# Substitutions in a minibinder against a LysR substrate binding domain

The target is a LysR substrate binding domain from Betaproteobacteria.

Target sequence: MRRIAHFSYRIYGHEGYLKTIRREDWRFVQIAVNTRFSRWFAEQIGEDADISFASNDFAAVKQAVCEQIGIGILPDFAVFPADRLHPVSLNPDAQLPEFAAELFLVMHEDVRRSPSVRAVADYFAEVLEHMSAQ

Starting binder sequence: SIFEELLKYYEEKSSENIDEFLEELDEKYEKHAKSKDNEKEFLKDLLEELKKNPSFFIAFVPDDEEDLKLLKEYNIQIWEMLFERALENIDKES

Structure prediction before any mutation:
């Protein structure tokens, strides 16, 4: 097992959605898995949150946020500038919420010793560390 | 541990010829290391080849051990997003 880097789950909205939908009217895109980050997200948005879409597939969640169906949770490394997604705070006076995470790479010993696999793992660590330094 | 169970799960899902695949890939890596050709083009090729077999990589997110079945499916999604991020980063750096 190898620690690669740190990253954060953040709550994102598309810039068009954020410009046209008032905070009181925000709908939320739920990730339908039972993990610590998903329970944290549920706590952030509250019991009375209006859920517009739910999926156990992050690609579907990201697509829904990009199509302005609502506000959703994504790992920060899954968001590119071309997506036009921005981290948001559910309380405009508070700091941007984030759920910090560590990424571990777990491999069988024989796979771990491959120079090609190690080169890729080292590159993942570089990419993610530069993002975390923001 | 849940980590050991994830490792066994992905090992059982690996197709036959994992050793042959890695040997071919490592030969490409050794040729590049000797030539010092364009490192970014080589790294991109390596990522594309490994992306074909994501079962070799098991990635964890923070300790959430309550549902091993969902964690297995979640880890595959993490891998797919990491490969996409790495490939995008290479394109921007070239």
């Amino acid at each position: 097992m190898r620690r690669i880097a740190h990253f954060s789950y953040r709550i994102y909205g598309h810039e068009g959605y954020l410009k046209t939908i008032r905070r009181e009217d925000w709908r939320f895109v739920q990730i339908a898995v039972n993990t610590r980050f998903s329970r944290w997200f549920a706590e952030q948005i509250g019991e009375d949150a209006d859920i517009s879409f739910a999926s156990n597939d992050f690609a579907a969640v990201k697509q829904a946020v990009c199509e302005q169906i609502g506000i959703g949770i994504l790992p920060d490394f899954a968001v590119f500038p071309a997506d036009r997604l921005h981290p948001v705070s559910l309380n405009p006076d508070a700091q941007l919420p984030e759920f910090a995470a560590e990424l571990f790479l777990v491999m069988h010993e024989d796979v771990r010793r491959s120079p090609s696999v190690r080169a890729v793992a080292d590159y993942f660590a570089e990419v993610l560390e530069h993002m975390s330094a923001q | 541990s849940i980590f050991e169970e994830l490792l066994k799960y992905y090992e059982e899902k690996s197709s036959e010829n994992i050793d042959e695949f890695l040997e071919e890939l490592d030969e490409k890596y050794e040729k590049h290391a000797k030539s010092k050709d364009n490192e970014k083009e080589f790294l991109k090729d390596l990522l594309e080849e490994l992306k074909k077999n994501p079962s070799f990589f098991i990635a964890f997110v923070p300790d959430d051990e309550e549902d091993l079945k969902l964690l297995k499916e979640y880890n595959i999604q993490i891998w797919e997003m990491l490969f996409e991020r790495a490939l995008e980063n290479i394109d921007k750096e070239s």

None of these binders has been made or assayed, and all structures and binding effects described here are predictions.

## Step 1: S14A

Predicted binding is unchanged by S14A. Binder position 14 lies in a loop, where neither serine nor alanine makes a lasting contact with the target, so the lost hydroxyl has no interface role. The starting design remains the best so far.

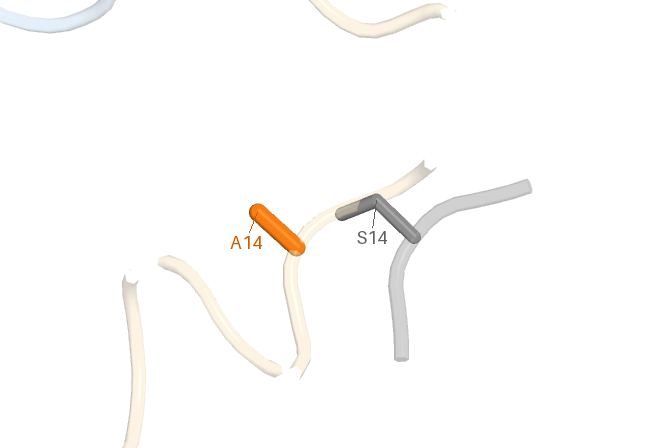
Close-up of S14A, with no target residue near enough to be drawn; in the close-ups, the old side chain is gray, the new one orange and target residues blue. Only one of the repeated predictions is pictured each time, with dashes for its possible hydrogen bonds; the text counts only contacts that most of the models share.

## Step 2: F57Y + K92N

F57Y + K92N ranks level with the starting design. F57, on the binder's strand, lies against the hydrophobic target residues L105, M107, V117 and V120. Tyrosine keeps only a glancing contact with M107, and binder I58 loses target V106. Position 92, in binder helix 4, makes no persistent contact as lysine or asparagine. The contacts do not explain why these losses cost so little. Neither substitution is kept.

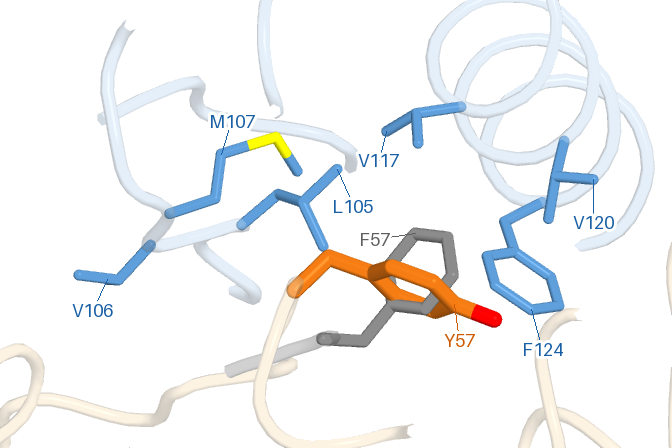
F57Y, shown with target L105, V106, M107, V117, V120 and F124.

## Step 3: Y74Q

Y74Q leaves the prediction essentially where it was. In binder helix 4, Y74 hydrogen-bonds to target Y9 and rests against F37 and F58. Glutamine instead touches target V33 and hydrogen-bonds to the backbone of N56. One set of polar and nonpolar contacts may simply compensate for the other. Y74 is retained.

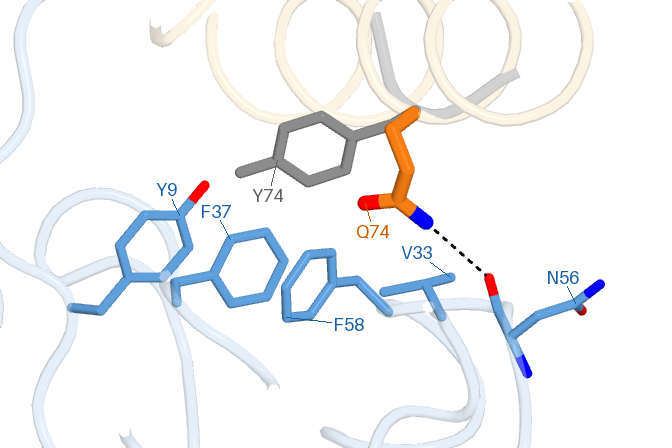
Y74Q among target Y9, V33, F37, N56 and F58.

## Step 4: F56L + F60V

F56L + F60V is predicted to strengthen binding. The two positions lie in the loops flanking the binder's strand. F56 only grazes target M107 and V111, whereas leucine settles against V111. At the other end, F60 contacts target V106, and valine gives this up for marginal contact with E102, L103 and F104.

Smaller side chains may let this segment fit the target more easily, but the gain cannot be assigned to either substitution alone. Both are carried forward in the new best design so far.

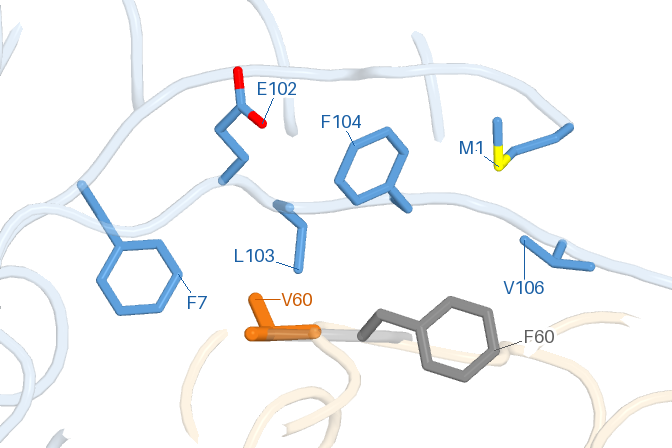
F60V, shown with target M1, F7, E102, L103, F104 and V106.

## Step 5: L56K

With L56K, the binder is less likely to bind, by the model. Leucine's contact with target V111 disappears, and lysine finds no stable partner. Binder L50 also loses target V117, and the salt bridge between binder D64 and target R39 is gone. A charged, flexible side chain is probably a poor match for the nonpolar surface of V111. L56 stays.

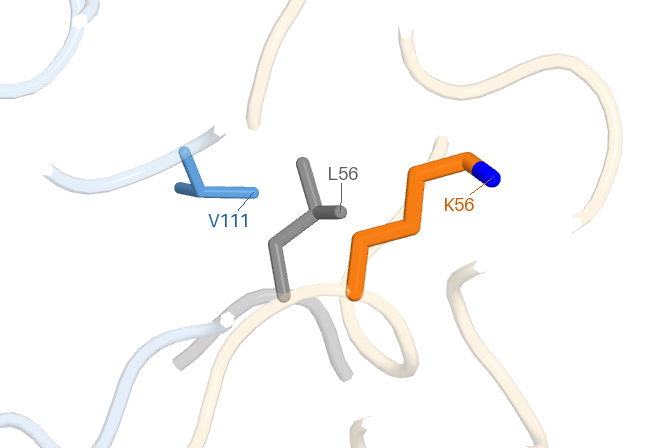
L56K beside target V111.

## Step 6: W79I

W79I comes out ahead in the prediction. The tryptophan, in binder helix 4, has no consistent target contact, and isoleucine only brushes target L105. The larger changes are elsewhere: binder F57 and F83 both gain contact with target V120, and binder L22 reaches target S114, while binder Y29 loses target A119.

The benefit therefore appears to be indirect. Removing a bulky ring may allow neighboring hydrophobic side chains to sit closer to the target helix that carries V120. I79 joins L56 and V60 in the best design so far.

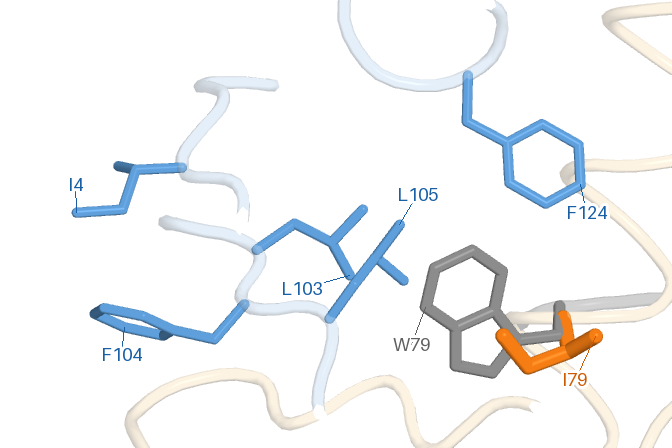
W79I, shown with target I4, L103, F104, L105 and F124.

## Step 7: L47I + E88D

L47I + E88D ranks neither better nor worse than the best design so far. Both substitutions are conservative and keep their partners: target V120 and Y123 for position 47 in binder helix 3, and target F80 for position 88 in helix 4.

The binder nevertheless shifts on the target. Its L56 trades contact with target V111 for a backbone hydrogen bond to V106, its F57 moves from target M107 and V117 to I4, and its L22 gains target D110. These exchanges seem to balance, and the pair is not adopted.

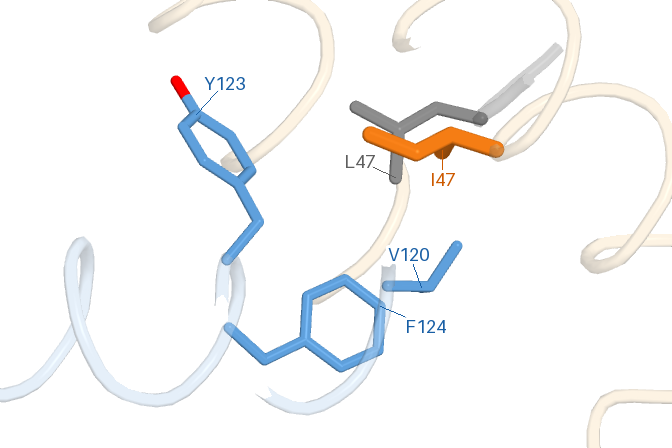
L47I against target V120, Y123 and F124.

## Step 8: A86V

Predicted binding is reduced by A86V. A86, in binder helix 4, faces the rings of target Y123 and F124. Valine keeps both and also reaches V127, but binder F83 loses target V120. The space probably suits a small side chain, with the branched valine holding the helix slightly off the target. Valine is also less favorable than alanine within a helix. A86 is retained.

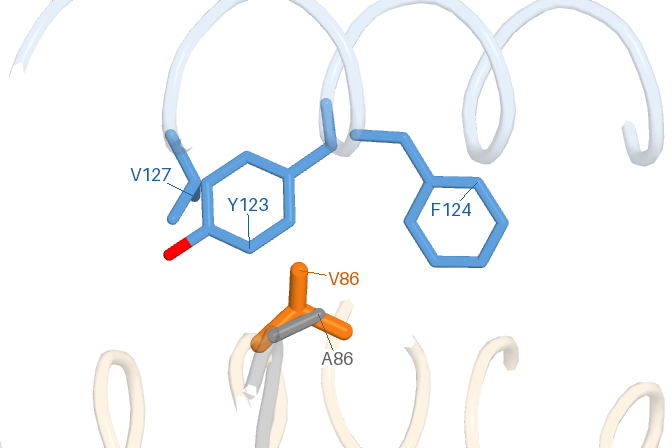
A86V facing target Y123, F124 and V127.

## Step 9: V60N

V60N ranks better than the best design so far. In the model of that design, V60, in the loop after the binder's strand, forms a backbone hydrogen bond with target F104. With asparagine, the backbone pairs with target E102 instead, and the residue also hydrogen-bonds to target Y9. Binder F3 and L6 gain target M1, and binder Y10 gains target V106. Binder L22 loses target S114, and binder F57 loses target M107 and V117.

Asparagine's amide can form hydrogen bonds that the side chains of valine and the original phenylalanine cannot, which may help fix the segment alongside the target's strand. N60 is carried forward with L56 and I79.

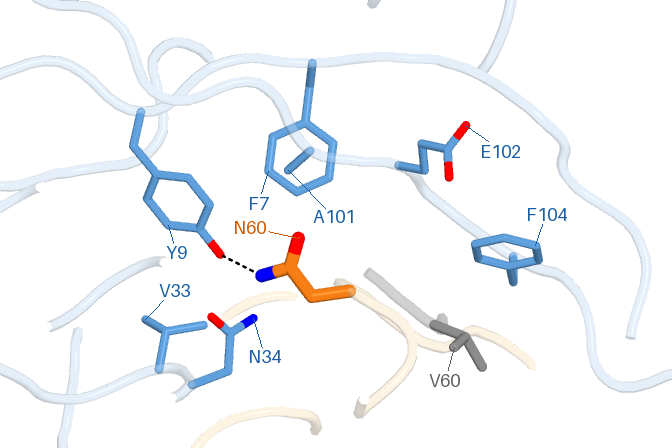
V60N, shown with target F7, Y9, V33, N34, A101, E102 and F104.

## Step 10: Y29D + A59P

Y29D + A59P is predicted to weaken binding greatly. Y29, in binder helix 2, covers target P115 and A119. Aspartate keeps P115, loses A119 and hydrogen-bonds to target S114 and S116. On the binder's strand, position 59 contacts target F7 as either alanine or proline. Elsewhere, the backbone hydrogen bond from binder L25 to target S116 is lost, and the contacts of helices 1 and 2 rearrange.

Either substitution could be responsible. D29 puts a second negative charge near binder D26, a partner of the same serines, while proline lacks a backbone NH and tends to distort a strand. Both are discarded.

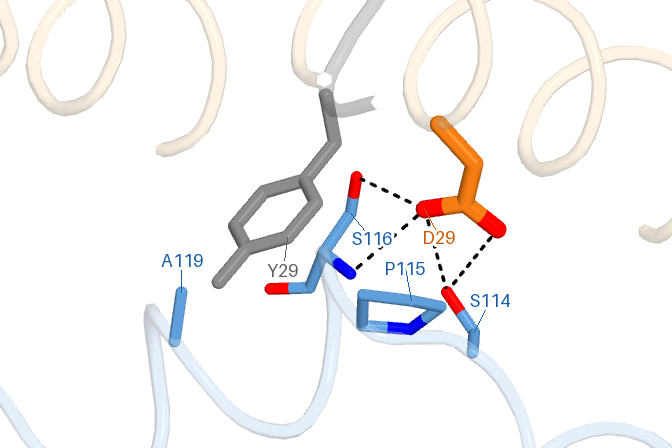
Y29D near target S114, P115, S116 and A119.

## Step 11: Y10F

Y10F makes no appreciable difference to predicted binding. Both rings lie against target V106 and H108 from binder helix 1, which suggests that the hydroxyl is dispensable. Binder A59 loses target F7 and binder I78 loses target Y9, without evident cost. Y10 stays.

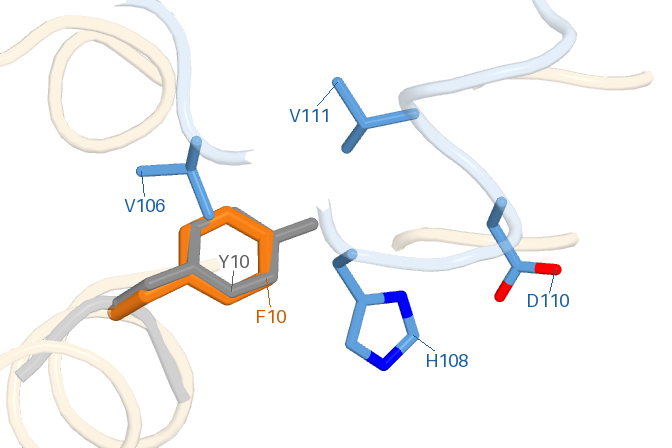
Y10F, shown with target V106, H108, D110 and V111.

## Step 12: E66L

E66L comes out behind in the prediction. E66, in binder helix 4, has no regular partner on the target, and leucine adds a contact with target T35. However, the neighboring binder D67 loses its contact with target N34 and its hydrogen bond to the T35 backbone. Further away, binder M81 gains target P75 and binder L6 loses target M1. A hydrophobic side chain may be poorly suited to this polar edge of the interface. E66 is retained.

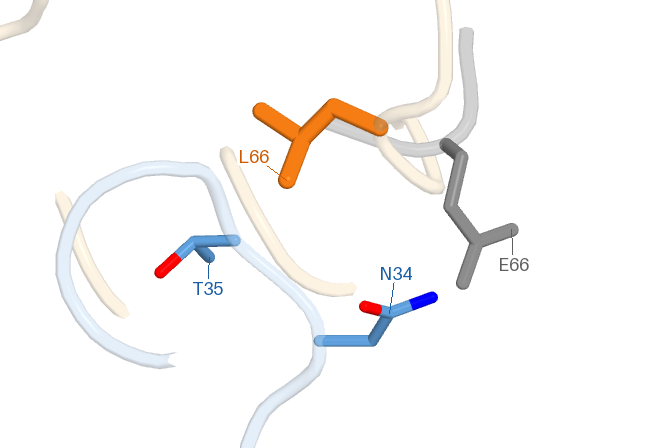
E66L beside target N34 and T35.

## Step 13: F57N

F57N makes the binder far less likely to bind, by the model. In the best design so far, F57 reaches from the binder's strand into a hydrophobic pocket formed by target I4, L105, V120, A121 and F124. Asparagine contacts only M107. The flanking backbone hydrogen bonds, from binder L56 to target V106 and from binder I58 to target F104, are also lost, and new contacts by binder L7 and I58 do not make up for this.

The ring seems both to fill the pocket and to hold the strand in place. Tyrosine, tolerated alongside K92N in the earlier design of step 2, at least preserves a large aromatic side chain. F57 is kept.

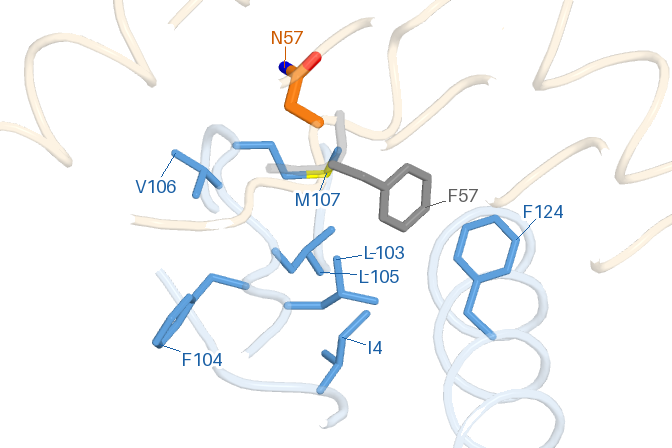
F57N, shown with target I4, L103, F104, L105, V106, M107 and F124.

## Step 14: L70Q

Predicted binding holds steady with L70Q. L70, in binder helix 4, touches target A32 and V33, while glutamine turns toward the more polar N34 and T35. Binder D67 loses its contacts with those two residues, but binder E66 gains a hydrogen bond to target N34 and binder D64 forms a salt bridge with target R39. This edge appears to accept alternative polar arrangements. L70 stays.

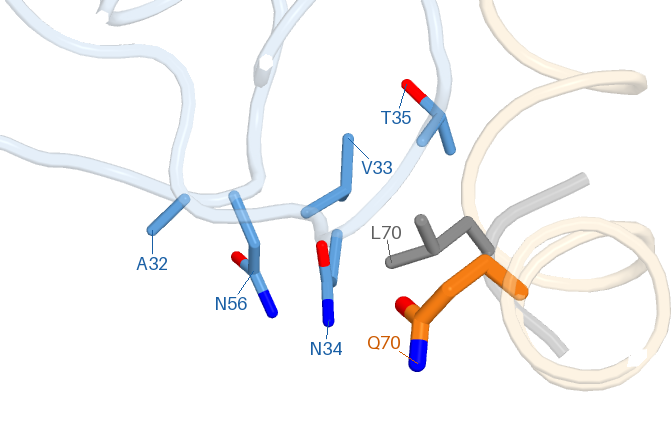
L70Q among target A32, V33, N34, T35 and N56.

## Step 15: L82F

L82F ranks much worse than the best design so far. L82, in binder helix 4, sits among target F77, L103, F124 and L128. Phenylalanine keeps all of these and adds F7. Binder M81 gains target P75 and binder N89 gains a hydrogen bond to target Y123, while binder D67 loses target N34.

These contacts do not account for so large a drop. One possibility is that the rigid ring crowds a pocket that leucine already fills. L82 is retained.

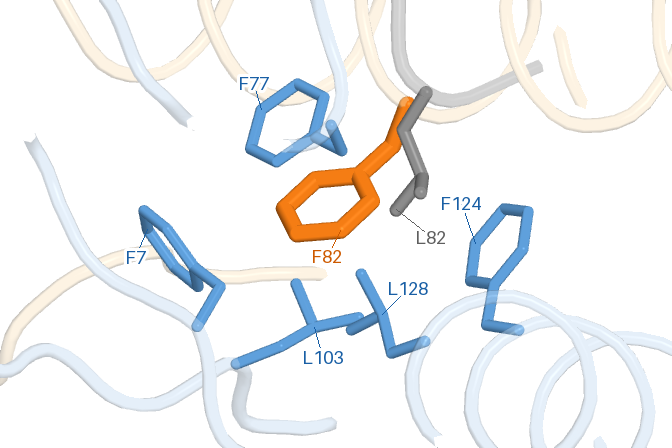
L82F surrounded by target F7, F77, L103, F124 and L128.

## Step 16: E93Q

E93Q has no clear effect on predicted binding. At the end of binder helix 4, both side chains only skim target Y123, so the charge there probably matters little. At the other end of the helix, binder D67 exchanges its contacts with target N34 and T35 for a salt bridge to R36, and binder L70 gains target T35. The substitution is not kept.

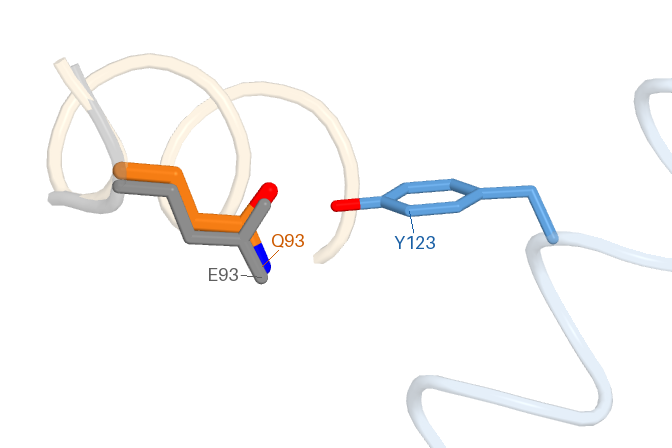
E93Q next to target Y123.

## Step 17: F57Q

F57Q is predicted to weaken binding severely. The model cannot place this binder reliably on the target, so no glutamine contacts can be described. The substitution removes the ring that occupies the pocket of target I4, L105, V120, A121 and F124. Glutamine is longer than asparagine but similarly polar, and the two results together suggest that an amide cannot replace this hydrophobic anchor. F57 stays.

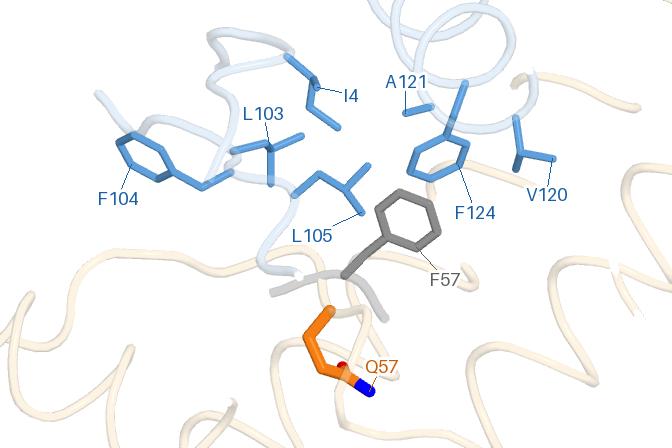
F57Q, shown with target I4, L103, F104, L105, V120, A121 and F124.

## The final design: F56L + F60N + W79I

The best design overall is the one from step 9. It ranks far better than the starting design, and its interface is predicted with confidence.

Final binder sequence: SIFEELLKYYEEKSSENIDEFLEELDEKYEKHAKSKDNEKEFLKDLLEELKKNPSLFIANVPDDEEDLKLLKEYNIQIIEMLFERALENIDKES

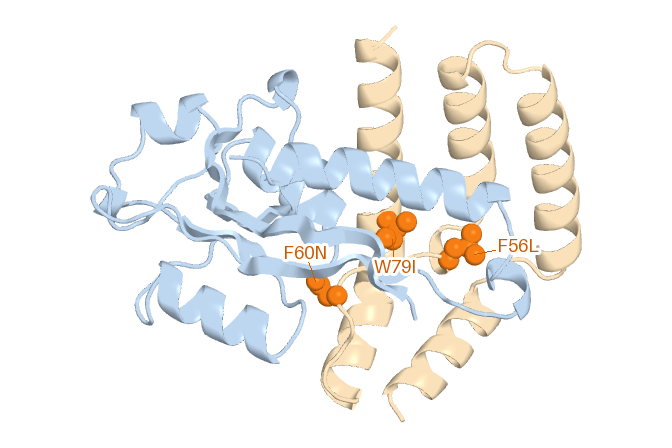
The whole final complex, with the target in pale blue, the binder in pale orange and the side chains that differ from the start as orange spheres.

## What the predictions favor against this target

The predictions favor a hydrophobic center with closely matched side-chain sizes. The binder's main anchors are phenylalanine at 57, in the pocket around target L105, V120 and F124, and leucine at 82, among target F77, L103, F124 and L128. Alanine suits position 86 opposite target Y123 and F124, and isoleucine is preferred to tryptophan at 79. Binder L43, L46, L47, L50 and F83 also cover the target surface from S116 to F124, although the case for them rests mainly on modelled contacts.

Next to this center, the predictions favor a binder segment at 56 to 60 that pairs its backbone with target V106, F104 and E102. Leucine at 56 meets target V111, and asparagine at 60 hydrogen-bonds to target Y9. In helix 2, binder D26, which was never varied, hydrogen-bonds to target S114 and S116, while binder Y29 covers target P115 and A119. There is some latitude at binder positions 10, 14, 70, 74 and 93.

The substitutions to avoid, by the model, are polar amides at 57, lysine at 56, added bulk at 82 or 86, leucine at 66, and the combination of aspartate at 29 with proline at 59. An added contact does not by itself improve predicted binding: V86, L66 and F82 each reach a new target residue, and each ranks worse.